Designing a minibinder against a Sphingomonadaceae nuclease domain

A histidine sits midway along a helix of the target, with an arginine one turn away on either side. This helix and the loops near it form the site considered here, on a Phage-Barnase-EndoU-ColicinE5/D-RelE like nuclease 3 domain-containing protein from Sphingomonadaceae.

Target sequence, possibly one domain of the protein: MNDPNAKADVTELTPLDLGPLPVAKINAVLGSSLAAADAHFSIRAQSHSLVRHPADFELCRRYVGRIVSAPDYIGQAPGQADGFELIGEVPQEGAIILVAIKLRVDRAGRYIVASTYPIDRNKLERRLRKGFIKPA

Starting binder, a helical design of 65 residues: SEAEARRREVEELKGMAREAQQNMKAKGMSKAEQRRVLLTLRRAFDLLPGEFREVSRYIEYLLSQ

Co-folded model of the target and the binder:
């Protein structure tokens, strides 16, 4: 224990089981053949996301389960070969949140959430216009 | 090798933690909020396999600044 503020306010990261990936919708958009499985957001992946996006991580973590279960948009970044993205609008927070997922499964057979972070409206609209993402 | 890749990941994470602290200051996050984020990361890396504890110790160093 380092100081009283740490004890009072520190979020303890736990593994998140996010339920079934919506593979039928994802396969339709991407032309992929993903098998049915759950998605998982490990402590390690959460830590990488928090390091990269320290101001936004708590917000994104709060909504990651909802976005995985019911994304507003599905797609891939240009040149992305090993993963895909699920995007959700969260208007009550004024946010658009991206969840990056690997195409491979872990040893337990679950899809790996690699990261989560917000994107701005201009980035969303540019990706839509260029065809990198589509409405789910 | 796997060991070399893991060592590279540890060093990358230490550098990113330092950059994250600088970015939090630039975004105007309060000192208390910055400490909360760093303490959350330290605890998370303490829960991961032993080589990630080096990242946790580096975050302790950042907190001491």
């Amino acid at each position: 224990m380092n100081d009283p503020n740490a004890k009072a306010d520190v979020t303890e990261l736990t593994p998140l089981d996010l339920g079934p990936l919506p593979v039928a919708k994802i396969n339709a958009v991407l032309g992929s053949s993903l098998a049915a499985a759950d998605a998982h957001f490990s402590i390690r992946a959460q830590s990488h996301s928090l390091v990269r996006h320290p101001a936004d991580f708590e917000l994104c973590r709060r909504y990651v389960g909802r976005i995985v279960s019911a994304p507003d948009y599905i797609g891939q970044a240009p040149g992305q070969a090993d993963g895909f993205e699920l995007i959700g609008e969260v208007p009550q927070e004024g946010a658009i949140i991206l969840v990056a997922i690997k195409l491979r499964v872990d040893r337990a057979g679950r899809y790996i959430v690699a990261s989560t972070y917000p994107i701005d409206r201009n980035k969303l609209e540019r990706r839509l216009r260029k065809g990198f993402i589509k409405p789910a | 090798s796997e060991a070399e890749a893991r060592r590279r990941e540890v060093e990358e994470l230490k550098g990113m933690a330092r950059e994250a602290q600088q970015n939090m200051k630039a975004k105007g996050m309060s000192k208390a909020e910055q400490r909360r984020v760093l303490l959350t990361l330290r605890r998370a890396f303490d829960l991961l396999p032993g080589e990630f504890r080096e990242v946790s110790r580096y975050i302790e160093y950042l907190l001491s600044q």

Nothing here is measured in the laboratory: all structures and effects on binding are computed. Each design is made from, and compared with, the template, meaning the best design so far.

Design 1. L13Y/L48N is predicted to weaken binding. In the template, binder Leu13 on helix 1 rests against target His48, and binder Leu48, in a loop, lies against target Ile43 and Arg44. The variant cannot be placed reliably on the target, so its contacts are unknown, and neither change can be singled out.

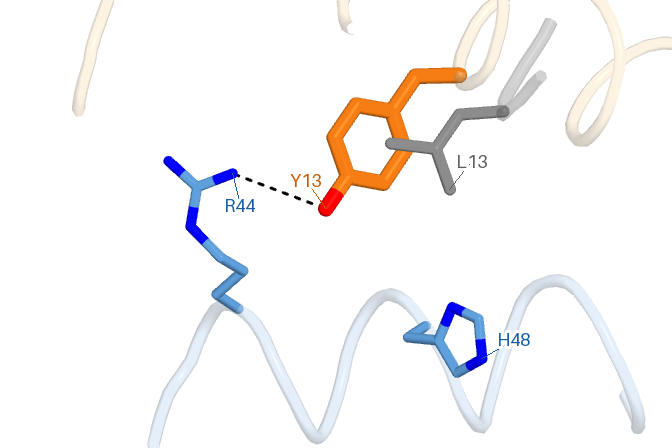
L13Y near target Arg44 and His48, with the old side chain in gray, the new one in orange and target residues in blue. Throughout, dashed lines are the polar contacts of just the one model drawn; the discussion ignores those that don't recur across predictions.

Design 2. L48N alone is also predicted to bind worse, again with no dependable pose. Leucine can cover target Ile43 and the aliphatic stem of Arg44, a job for which polar asparagine is probably ill suited.

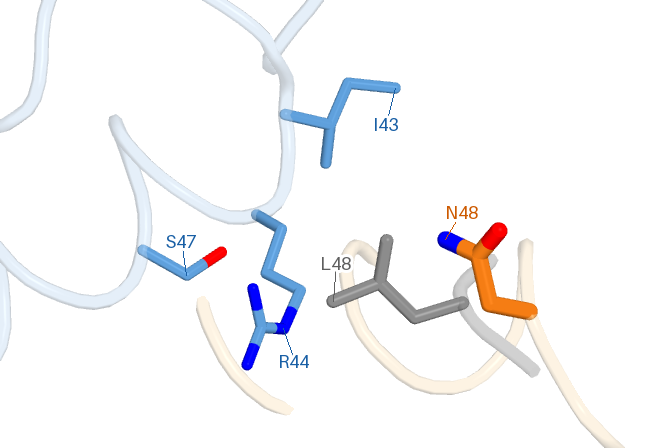
L48N beside target Ile43, Arg44 and Ser47.

Design 3. With T40F, the modelled interaction gets weaker. Binder Thr40 on helix 2 hydrogen-bonds to the backbone of target Thr11 and nestles among target Thr11, Leu13 and Leu50. The variant's placement is uncertain, but a phenyl ring may be too bulky for this space.

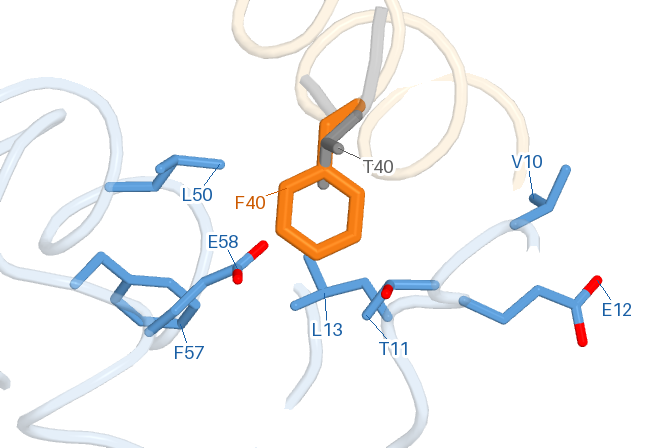
T40F among target Val10, Thr11, Leu13, Leu50 and Phe57.

Design 4. R42K is predicted to be harmless, though no help. Neither arginine nor lysine at this helix 2 position keeps steady contact with the target, and the template stays as it is.

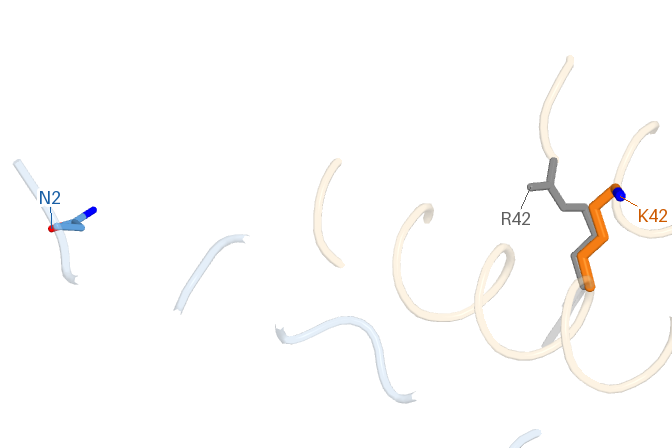
R42K with target Asn2.

Design 5. L13F/L41Q brings a predicted loss. Binder Phe13 touches target His48, as leucine does. On helix 2, binder Leu41 covers target Ser47, Leu50 and Val51, whereas Gln41 no longer meets Ser47. Nearby, binder Val37 loses target Leu50 and binder Thr40 loses target Leu13, while binder Leu47 picks up target Ile43. A polar amide on a hydrophobic patch is a plausible cause, but the phenylalanine may contribute.

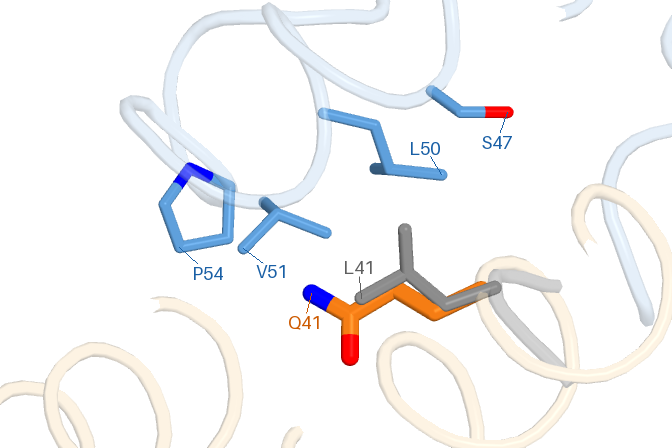
L41Q against target Ser47, Leu50, Val51 and Pro54.

Design 6. M16D is predicted to strengthen binding greatly. Binder Met16 on helix 1 simply leans on target Val51 and Arg52. Aspartate keeps the valine contact and forms a salt bridge with the arginine, which likely accounts for the gain. This design becomes the template.

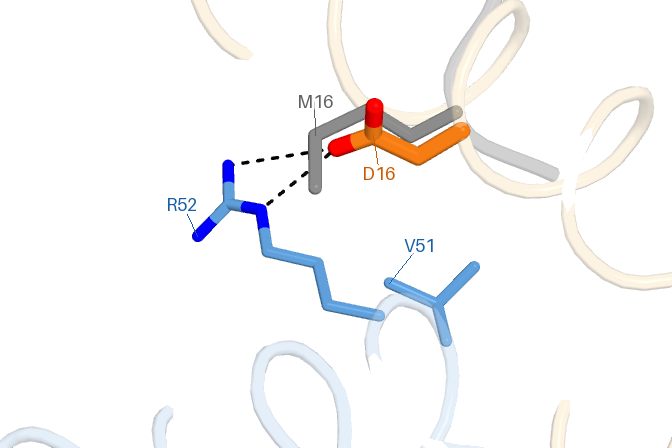
M16D beside target Val51 and Arg52.

Design 7. E9Q gives a large predicted loss. Binder Glu9 on helix 1 forms a salt bridge with target Arg44 and lies against target His48, to which it also hydrogen-bonds. Glutamine manages only a hydrogen bond to Arg44. Elsewhere, binder Arg35 gains a hydrogen bond to target Asn5, and binder Arg6 is no longer near target Arg44. Since glutamine has nearly glutamate's shape, the missing charge is the likely cause.

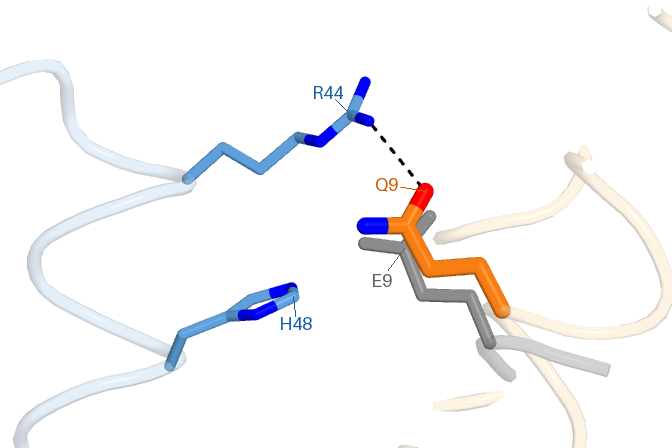
E9Q with target Arg44 and His48.

Design 8. L41E is predicted to bind far worse, and no trustworthy pose emerges. Burying a carboxylate where leucine meets target Ser47, Leu50 and Val51 would presumably be costly, as none of them offers a compensating charge.

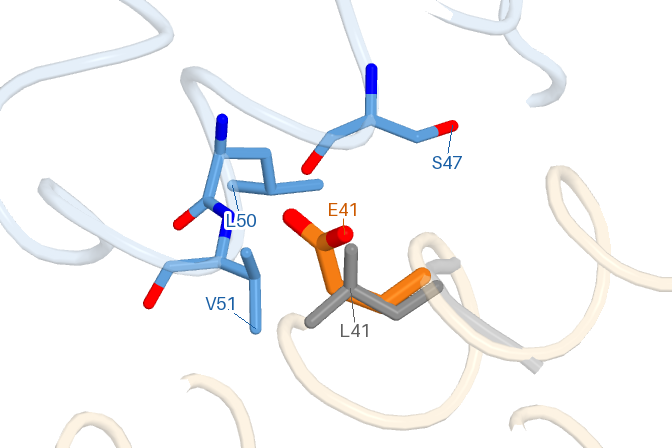
L41E, overlaid on the template's pose, with target Ser47, Leu50 and Val51.

Design 9. E9K makes the modelled interaction much weaker. The links to target Arg44 and His48 vanish, and the lysine lies near target Arg52, where the positive charges probably repel. New contacts from binder Arg36 to the backbone of target Asp9, and from binder Arg43 to target Val10, do not compensate.

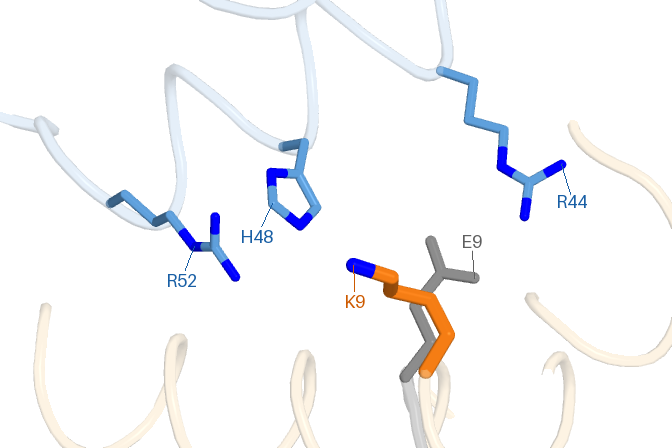
E9K near target Arg44, His48 and Arg52.

Design 10. M29W is predicted to be very harmful. Binder Met29, in the loop after helix 1, touches target Ala55, and tryptophan reaches target Pro54 as well. These contacts do not explain the loss, but they show that covering more surface need not help.

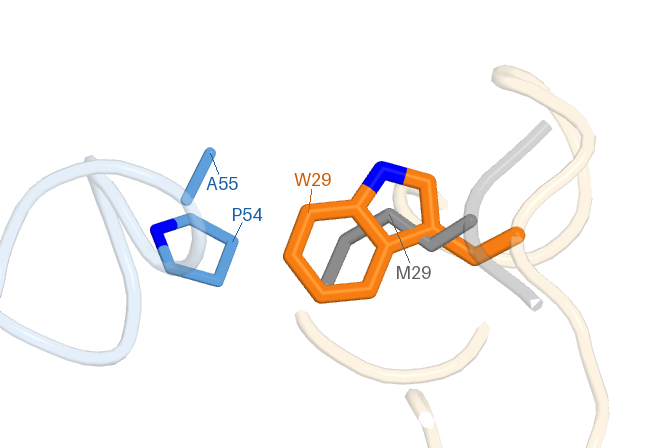
M29W by target Pro54 and Ala55, with the template overlaid on the new pose.

Design 11. E9S is predicted to weaken binding sharply. Serine only grazes target Arg44 and misses His48. Binder Leu48 also loses target Ile43, and binder Arg6 again parts from target Arg44. Taken with glutamine and lysine, this suggests that position 9 needs a negative charge able to reach both partners.

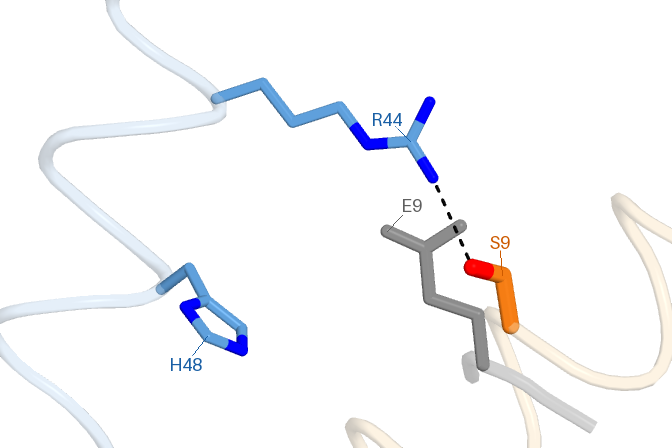
E9S with target Arg44 and His48.

Design 12. R6Y produces a large predicted loss. Binder Arg6 on helix 1 sits close to target Arg44, an apparently unfavorable pairing, while tyrosine makes no lasting target contact. Removing a like charge might be expected to help, so the contacts leave this result unexplained.

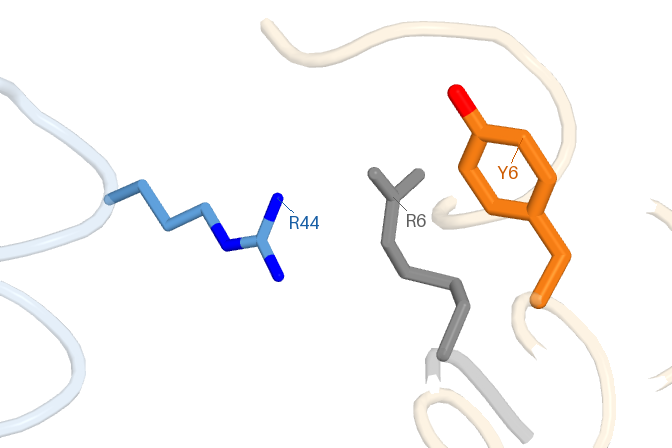
R6Y near target Arg44.

Design 13. With K27R, the modelled interaction gets much stronger. Binder Lys27, late in helix 1, only brushes target Ala55 and Asp56. Arginine settles against the alanine and forms a salt bridge with the aspartate, probably because its guanidinium group reaches farther and offers more hydrogen-bond donors. The template now carries M16D/K27R.

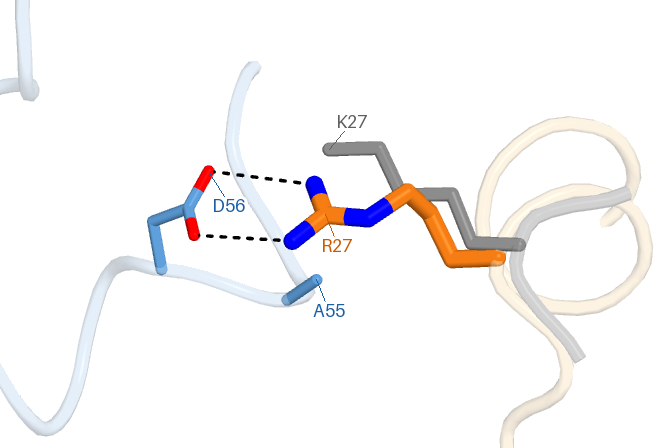
K27R beside target Ala55 and Asp56.

Design 14. D16E is predicted to bind much worse. Binder Asp16 contacts target Val51 and pairs with Arg52, whereas glutamate loses that salt bridge and merely skims target His48 and Val51. Binder Glu9 also lets go of target His48, and binder Arg27 loses its bridge to target Asp56. The charge is unchanged, so one extra methylene appears to upset the fit along helix 1.

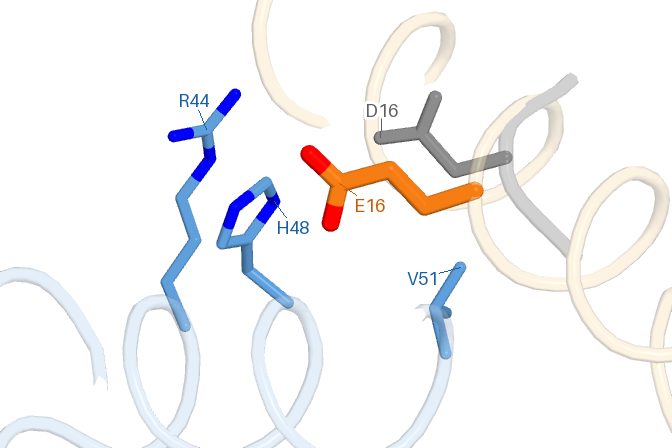
D16E with target Arg44, His48 and Val51, the template overlaid on the new pose.

Design 15. N23R/T40I yields a predicted gain. Binder Asn23 on helix 1 has no stable partner on the target, but arginine hydrogen-bonds to the backbone of target Arg52 and lies against Pro54. Binder Ile40 gives up threonine's hydrogen bond, keeps its contacts with target Thr11, Leu13 and Leu50, and adds Val10. Compact and branched like threonine, it may fit where phenylalanine does not. Either change or both could be responsible, and both enter the template.

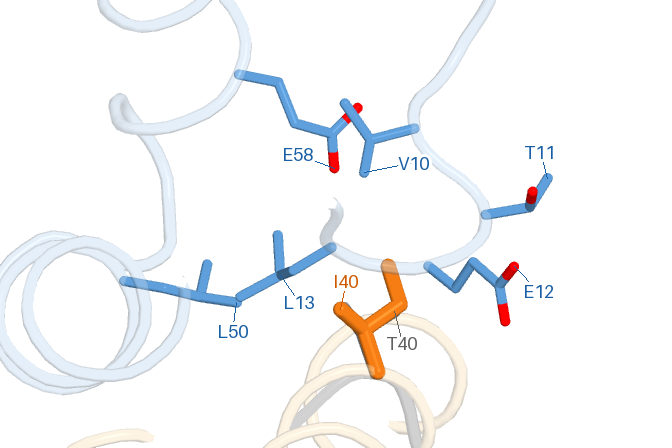
T40I among target Val10, Thr11, Leu13 and Leu50.

Design 16. L41S is predicted to weaken binding greatly. Serine still touches target Leu50 but loses Ser47 and Val51. Every polar replacement tried here accompanies a loss, which suggests that this patch needs substantial hydrophobic cover.

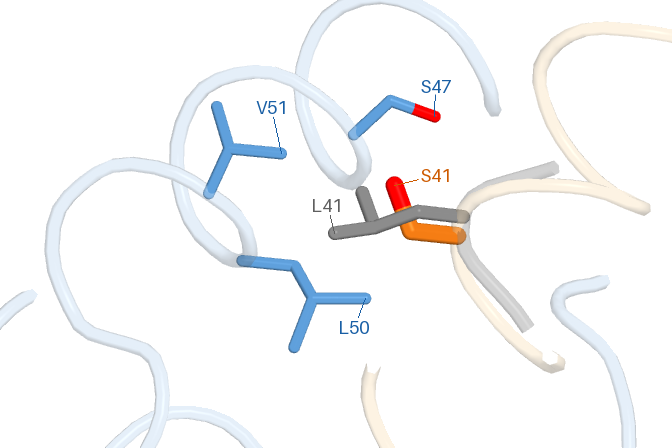
L41S with target Ser47, Leu50 and Val51.

Design 17. R43E leaves predicted binding about the same. Binder Arg43 on helix 2 hydrogen-bonds to the backbone of target Thr11 and forms a salt bridge with Glu12, while glutamate puts a like charge beside that acid. The contacts do not account for this tolerance, although solvent may screen the charges. The template keeps arginine.

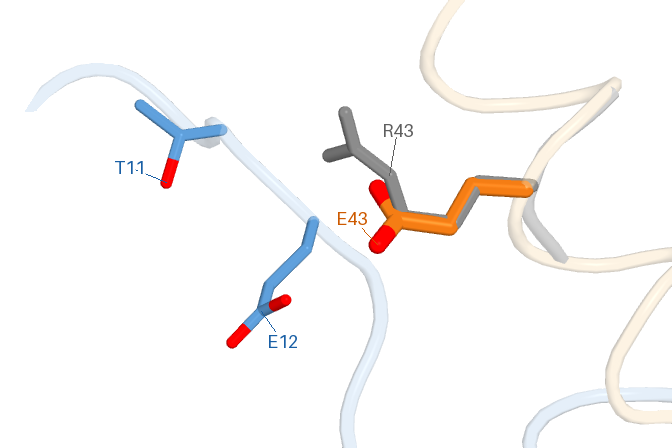
R43E beside target Thr11 and Glu12.

Design 18. L13Y, now on its own, is predicted to be harmful. Tyrosine keeps leucine's contact with target His48, adds a hydrogen bond to it and reaches target Val51. However, binder Glu9 loses its hold on that histidine, and binder Arg43 loses its hydrogen bond to target Thr11. The tyrosine seems to displace a more valuable partner.

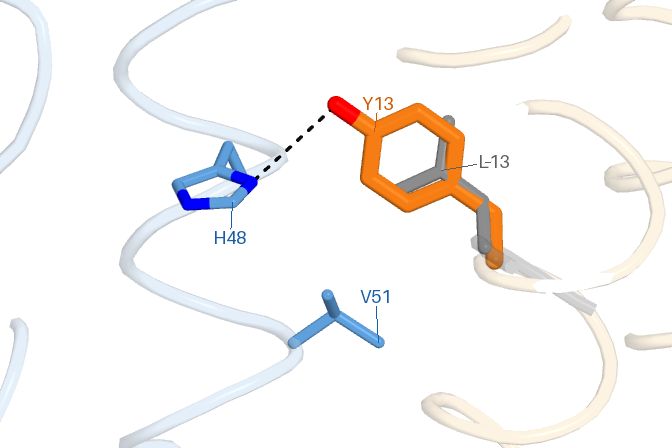
L13Y with target His48 and Val51.

The best design overall is design 15, which carries M16D/N23R/K27R/T40I. It has a confidently modelled interface and is predicted to bind far better than the starting binder.

Final sequence: SEAEARRREVEELKGDAREAQQRMKARGMSKAEQRRVLLILRRAFDLLPGEFREVSRYIEYLLSQ

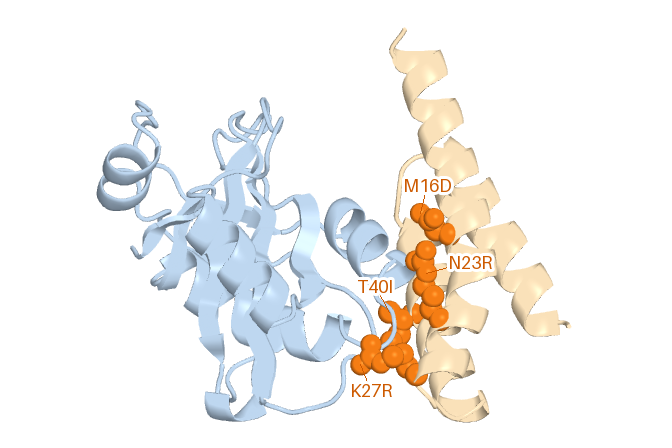
The final complex, with the target in pale blue, the binder in pale orange and the side chains that differ from the start as orange spheres.

Against this target, the predictions favor matched charges along binder helix 1: glutamate at 9 for target Arg44 and His48, the shorter aspartate at 16 for target Arg52, and arginine at 27 for target Asp56. They also favor aliphatic packing, with binder Leu41 over target Leu50 and Val51, binder Leu48 on target Ile43 and binder Leu13 beside target His48. Binder Arg23 and Ile40 are supported only as a pair, and Arg6 is preferred to tyrosine for unclear reasons. Binder positions 42 and 43 tolerate the changes tried.

The predictions argue against removing the acid at binder position 9, lengthening the one at 16, placing polar side chains at 41 or 48, and introducing bulky aromatic rings at 13, 29 or 40.